Interviewer: Which surface does this nanobody cover on its target, an LprI-like lysozyme inhibitor domain protein from Alphaproteobacteria? Both chains are numbered sequentially, without antibody numbering.

Target: MQTNLIYKIILPILLIGLAGHAQSADEPPEMTCYEPFSQFEMNQCALKAFELADIELNNEYKKALKAAIEIDGYLSDDLRGAKPALMAAQRAWIKYRDLACTSEGFSYRGGTMEPFLVSACKEDLTRARAERLHHLGE

Starting nanobody: QVQLVESGGGLVQVGGSLRLSCVVSGSIRRLYIMGWYRQAPGKRREMVADIISLGYAEYAGSVKGRFTISRDNAKKTSYLQMNNVKPEDTGVYYCRLASGGNYWGQGTQVTVSS

Designer: A mostly helical face. The target's Met42, Tyr108, Met113, Phe116 and Leu117 form a hydrophobic patch, bordered by acidic Glu104, Glu123 and Asp124 and by a loop around Pro36. All structures and changes in binding here are computed, not measured.

Interviewer: Each candidate is compared with its parent, the best design so far. Does Y32R+I33L, in CDR1, bind more tightly or more loosely?

Designer: Far more loosely, by prediction. The binder's Tyr32 lies against the target's Leu117, Ala120 and Cys121 and hydrogen-bonds to Asp124, while Ile33 sits on the hydrophobic patch. The candidate has no reliable pose. A charge beside nonpolar residues or leucine's different branching could be responsible.

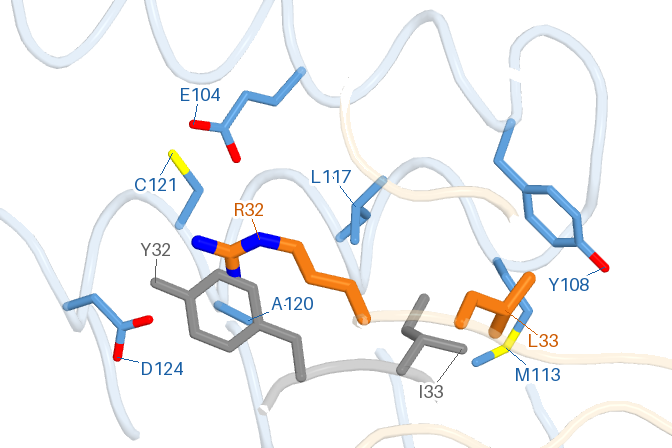
Y32R+I33L near the target's Tyr108, Leu117 and Asp124, with old side chains gray, new ones orange and target residues blue. Each close-up shows one of several predicted models, with close polar atoms joined by dashes; the text counts only contacts that most of the models share.

Interviewer: Is Y32S+I52T a gain, a loss or neutral?

Designer: A predicted gain, and it becomes the parent. Ser32 gives up the tyrosine's hydrogen bond and only grazes the target. In CDR2, Thr52 keeps isoleucine's contacts with the target's Met42, Met113 and Phe116, and the binder's Leu54 now reaches Phe116. Smaller side chains may let the loops settle better, though neither replacement can take the credit alone.

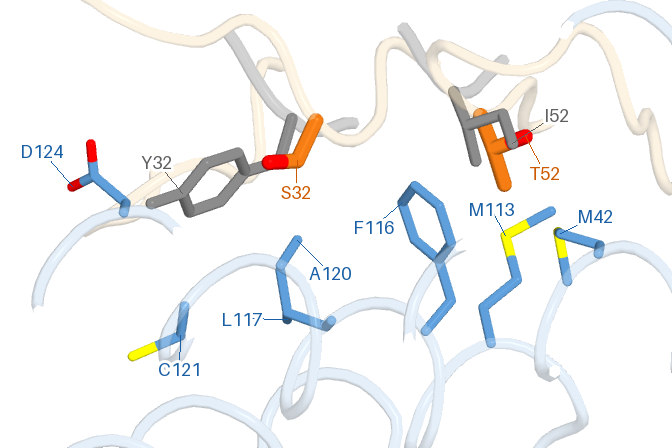
Y32S+I52T with the target's Met42, Met113, Phe116 and Asp124.

Interviewer: Does R29I+L54D enhance binding?

Designer: Yes, it is predicted to, and both replacements carry forward. In CDR1, Ile29 rests against the target's Asp124, where arginine makes a salt bridge. Asp54 leaves Met42 and Phe116, stays on Pro36 and forms a backbone-to-backbone hydrogen bond with Glu35. The binder's Leu31 gains packing on Ala46, Phe116 and Ala120, while its Arg30 loses Asp124 and its Arg96 loses a hydrogen bond to Tyr108. The benefit may come from this broader rearrangement.

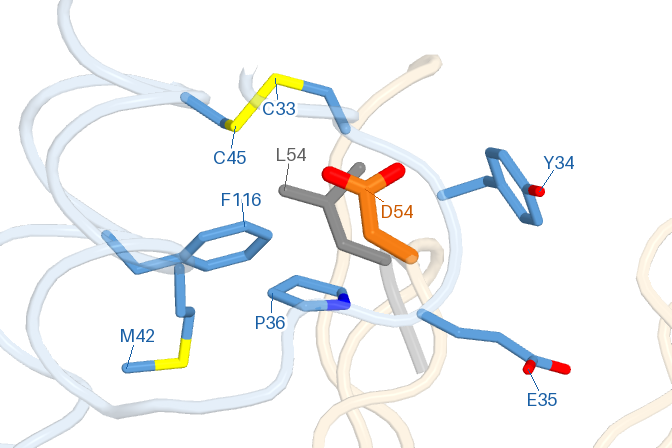
L54D with the target's Glu35, Pro36, Met42 and Phe116.

Interviewer: Is D54G+E58G tighter or looser?

Designer: Much looser in the prediction, with no dependable pose. Both residues are in CDR2, where Asp54 holds the target's Glu35 and Pro36, and Glu58 hydrogen-bonds to Thr112 and lies against Met113. Glycine can still bond through its backbone, but these replacements remove side-chain contacts and probably make the loop floppier.

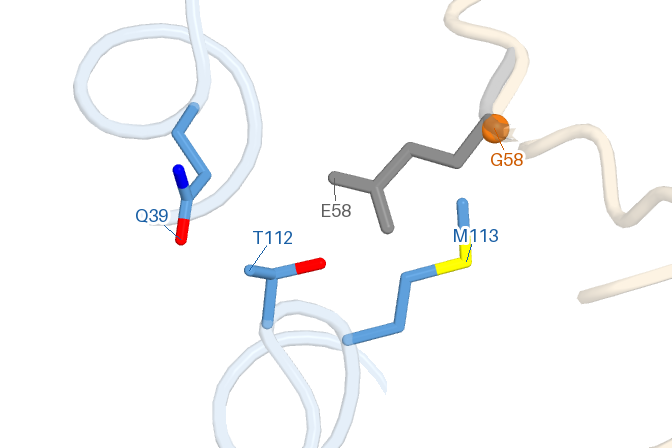
E58G overlaid on the parent's pose, with the target's Thr112 and Met113.

Interviewer: How would you label A98M, in CDR3?

Designer: A large predicted loss. The binder's Ala98 fits against the target's Leu117, and with methionine no clear pose emerges. Both are hydrophobic, so I infer that there is too little room for the longer side chain.

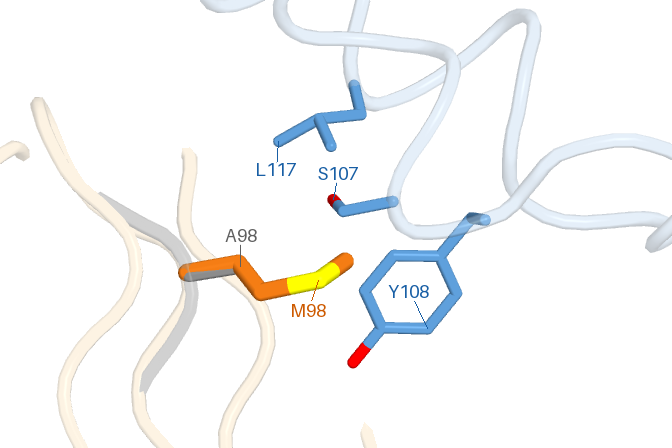
A98M overlaid on the parent's pose, with the target's Tyr108 and Leu117.

Interviewer: Does S32Y improve binding?

Designer: No, predicted binding falls sharply. Ser32 only brushes the target's Phe116, and the tyrosine version cannot be placed reliably. Since the starting design accommodates tyrosine here, the intervening replacements may have shifted the fit and closed off its space.

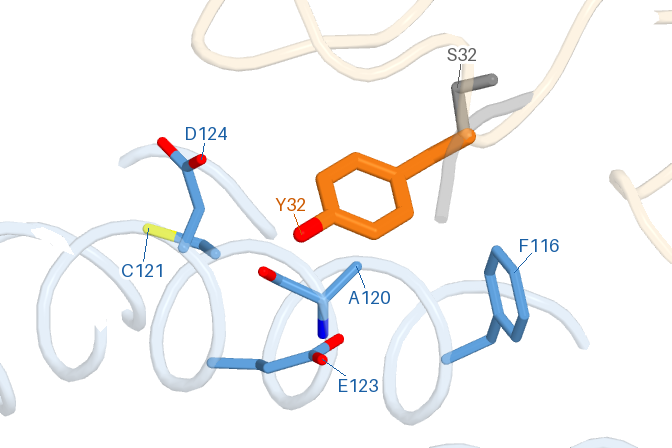
S32Y overlaid on the parent's pose, with the target's Phe116, Ala120 and Asp124.

Interviewer: Is I29R tighter or looser than the parent?

Designer: Tighter, as modelled, and it is the new parent. Ile29 touches only the target's Asp124. Arg29 lies along Ala120, Cys121 and Asp124 and forms a salt bridge with Glu104, a different partner from its original one. A long, positive side chain suits this acidic border. That also suggests the earlier gain from R29I+L54D owes more to Asp54.

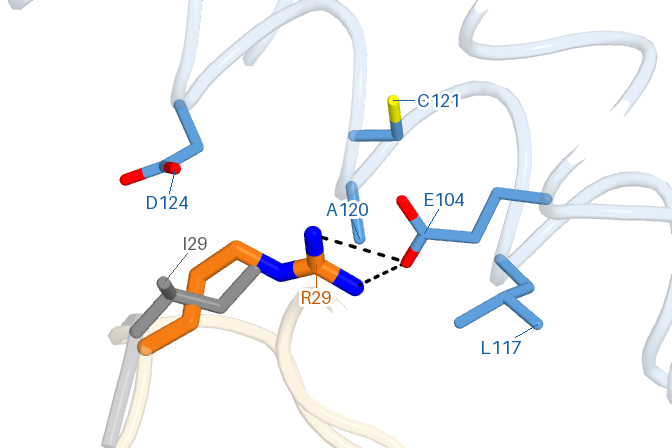
I29R with the target's Glu104, Ala120, Cys121 and Asp124.

Interviewer: Gain, loss or neutral for D54K+R96Q?

Designer: A heavy predicted loss, without a trustworthy pose. Lysine reverses the charge at binder position 54, beside the target's Glu35 and Pro36. In CDR3, Arg96 hydrogen-bonds to the backbone of the target's Ser107 and rests on Tyr108, which the shorter glutamine may struggle to reach. Either could explain it.

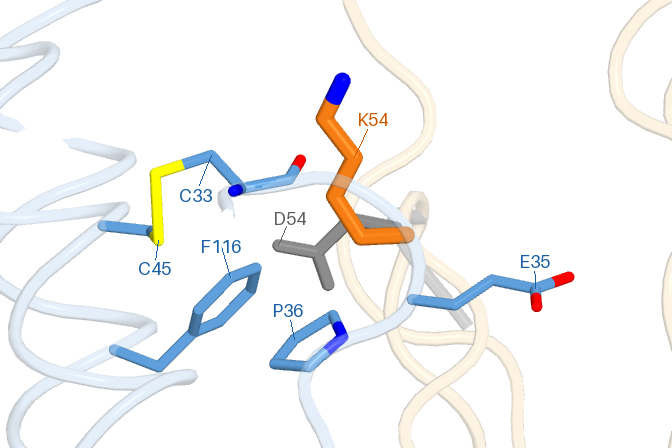
D54K overlaid on the parent's pose, with the target's Glu35 and Pro36.

Interviewer: Does R29K+T52L strengthen binding?

Designer: No, it is expected to weaken it greatly, and the pose is uncertain. Lysine keeps the charge of Arg29 but lacks its flat guanidinium group for pairing with the target's Glu104. Leucine is bulkier than Thr52 and may crowd Met42, Met113 and Phe116.

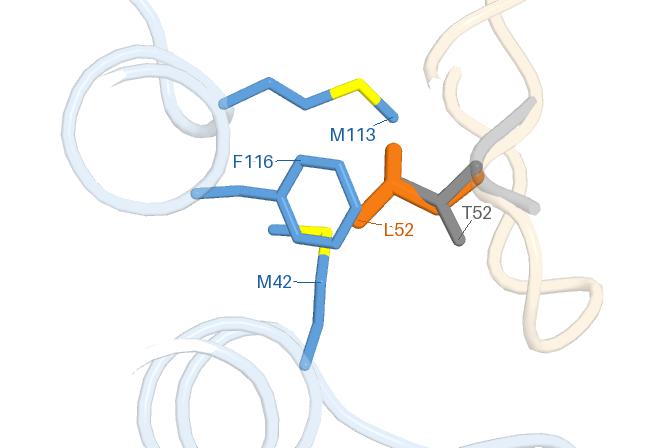
T52L overlaid on the parent's pose, with the target's Met42, Met113 and Phe116.

Interviewer: Tighter or looser with R29G+N102W?

Designer: Far looser by prediction, with no settled pose. Glycine removes the side chain that bridges to the target's Glu104. In CDR3, tryptophan puts a large ring where Asn102 hydrogen-bonds to the target's Ser107. Their separate costs are unknown.

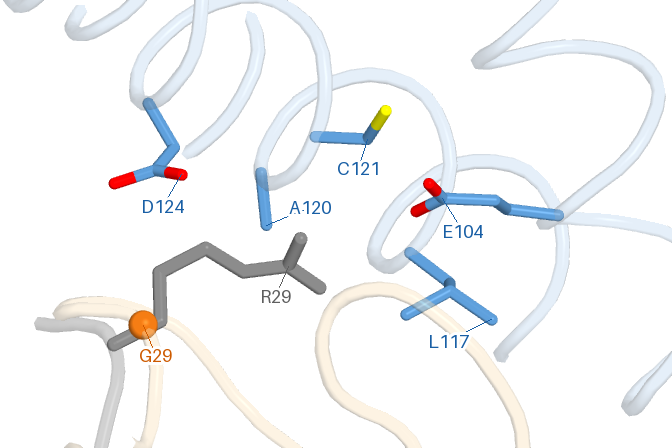
R29G with the target's Glu104, Ala120, Cys121 and Asp124.

Interviewer: Which label fits R29K+E58K?

Designer: Loss, and a large one in the model, with no credible pose. Besides altering the salt bridge to the target's Glu104, it replaces Glu58, a hydrogen-bond acceptor for Thr112, with a donor of opposite charge. Lys29 again comes with another replacement, so I cannot blame it specifically.

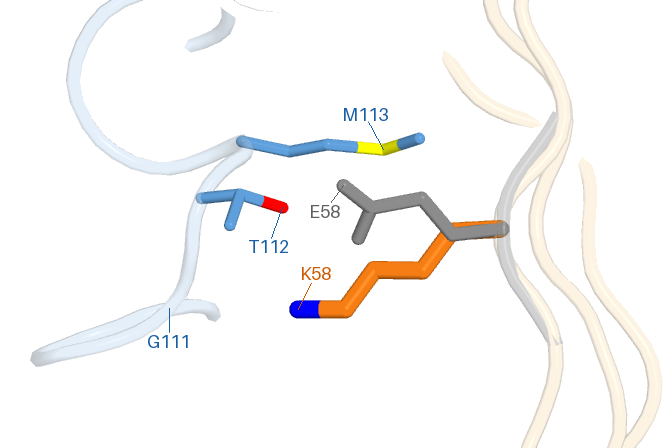
E58K overlaid on the parent's pose, with the target's Thr112 and Met113.

Interviewer: Does L31H+S32D enhance binding?

Designer: No, computed binding is much weaker, and the placement is unreliable. The binder's Leu31 nestles against the target's Ala46 and Ala120, a nonpolar spot that probably suits histidine less. Aspartate in place of the lightly touching Ser32 could also be repelled by the target's Glu123 and Asp124.

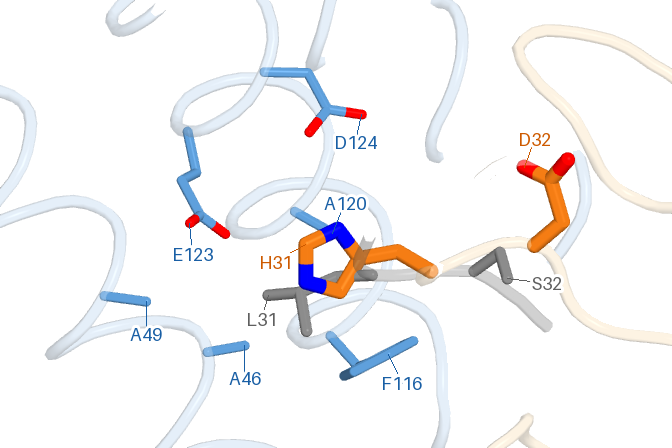
L31H+S32D with the target's Ala46, Ala120, Glu123 and Asp124.

Interviewer: Is Y56G+N102T tighter or looser?

Designer: Much looser, the prediction says, with no convincing pose. In CDR2, Tyr56 spreads over the target from Pro36 to Gln39 and onto Met42 and Met113, a surface glycine cannot cover. Threonine may also fall short of the hydrogen bond Asn102 makes with the target's Ser107.

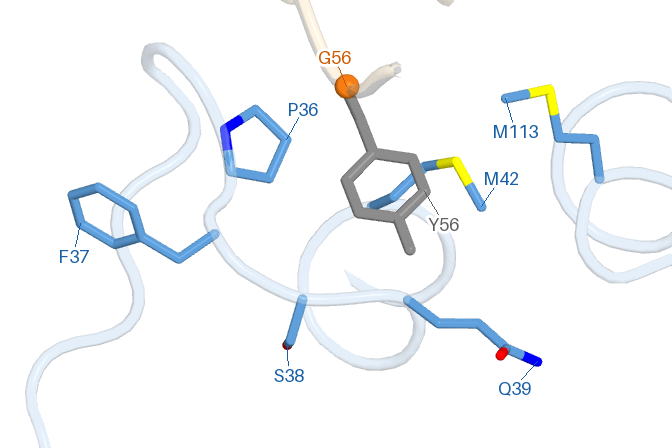
Y56G overlaid on the parent's pose, with the target's Pro36, Phe37, Met42 and Met113.

Interviewer: Is S32R+D50G a gain, a loss or neutral?

Designer: A major predicted loss, leaving the pose unresolved. Arginine adds bulk where Ser32 just skims the target's Phe116. Glycine removes the CDR2 side chain of Asp50, which hydrogen-bonds to the target's Tyr108 and touches Met113. Crowding, the missing bond or both may matter.

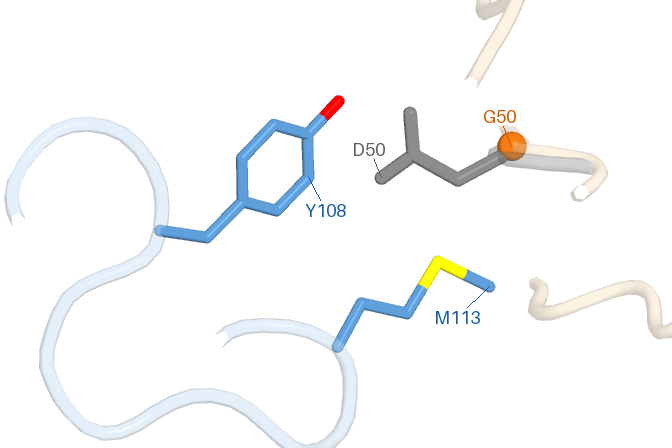
D50G overlaid on the parent's pose, with the target's Tyr108 and Met113.

Interviewer: Does R30N, in CDR1, help binding?

Designer: No, predicted binding drops steeply, and no firm pose is found. The binder's Arg30 forms a salt bridge with the target's Glu123, although it also sits near the positive Arg127. Short, neutral asparagine would remove both effects, so the attraction seems to outweigh the repulsion.

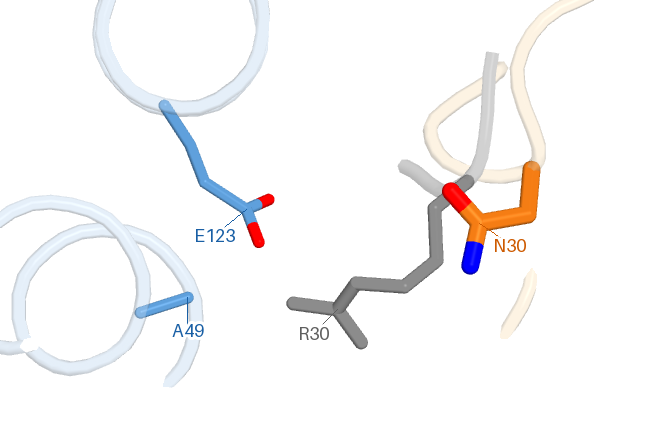
R30N overlaid on the parent's pose, with the target's Ala49 and Glu123.

Interviewer: Tighter or looser for R29Y+T52I?

Designer: Far looser as computed, with no reliable placement. Tyrosine cannot reproduce the salt bridge from Arg29 to the target's Glu104. Isoleucine at 52 meets the same target residues in the starting design as threonine does now, so the contacts alone do not explain any cost there.

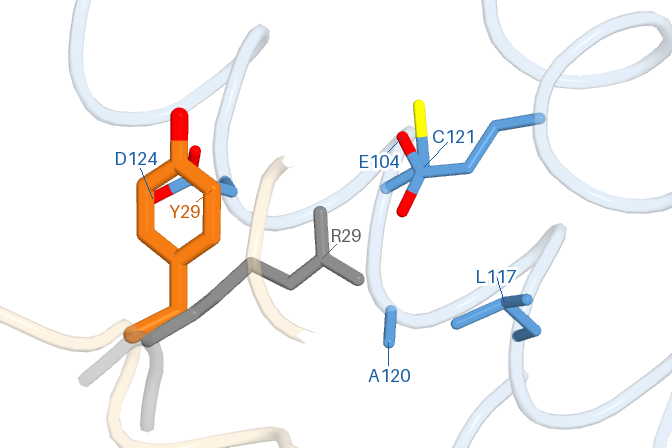
R29Y overlaid on the parent's pose, with the target's Glu104, Cys121 and Asp124.

Interviewer: And the label for I33V+T52Q?

Designer: A large predicted loss, with the pose in doubt. Valine is shorter than Ile33 and may leave a gap against the target's Tyr108, Met113, Phe116 and Leu117. Glutamine brings a longer polar side chain to the hydrophobic spot that Thr52 occupies. Either could disturb the central packing.

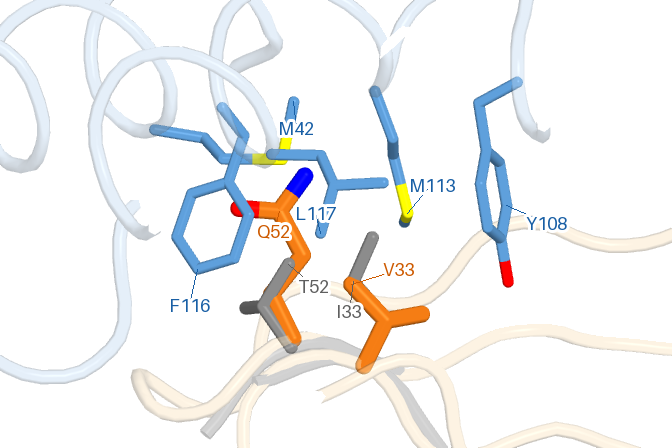
I33V+T52Q overlaid on the parent's pose, with the target's Met42, Tyr108, Met113 and Phe116.

Interviewer: Which design comes out best overall?

Designer: The one carrying Y32S+I52T+L54D, with Arg29 restored. It is predicted to bind far better than the start, and its modelled interface is confident.

Final nanobody: QVQLVESGGGLVQVGGSLRLSCVVSGSIRRLSIMGWYRQAPGKRREMVADITSDGYAEYAGSVKGRFTISRDNAKKTSYLQMNNVKPEDTGVYYCRLASGGNYWGQGTQVTVSS

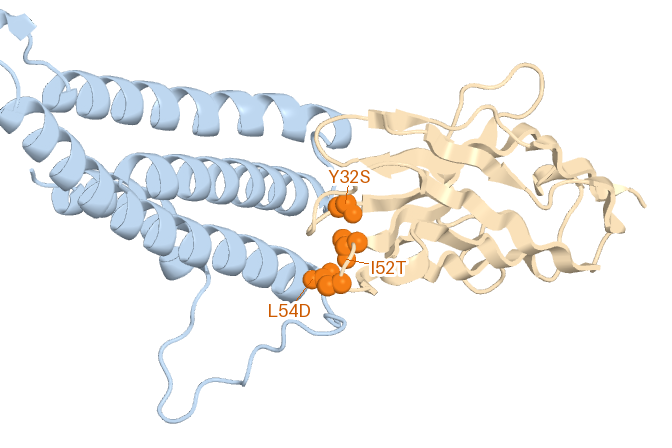
The final complex, with the target pale blue, the binder pale orange and side chains that differ from the start as orange spheres.

Interviewer: What does this target want from a binder?

Designer: The predictions favor close, uncrowded packing on the hydrophobic patch, with the binder's Ile33 and compact Thr52 at the center, Leu31 and aromatic Tyr56 alongside, and small residues at 32 and 98. They favor arginines at 29 and 30, reaching the target's Glu104 and Glu123. Around the patch, the binder's Asp50 bonds to Tyr108, Asp54 to the Glu35 backbone, Glu58 to Thr112, and Arg96 and Asn102 to Ser107.

The clearest things to avoid in this design are added bulk at 32 or 98 and loss of the charge at 30, each seen in a single replacement. Glycines and charge reversals at contact positions also fare badly in the predictions, but only in paired replacements, so those warnings are less certain.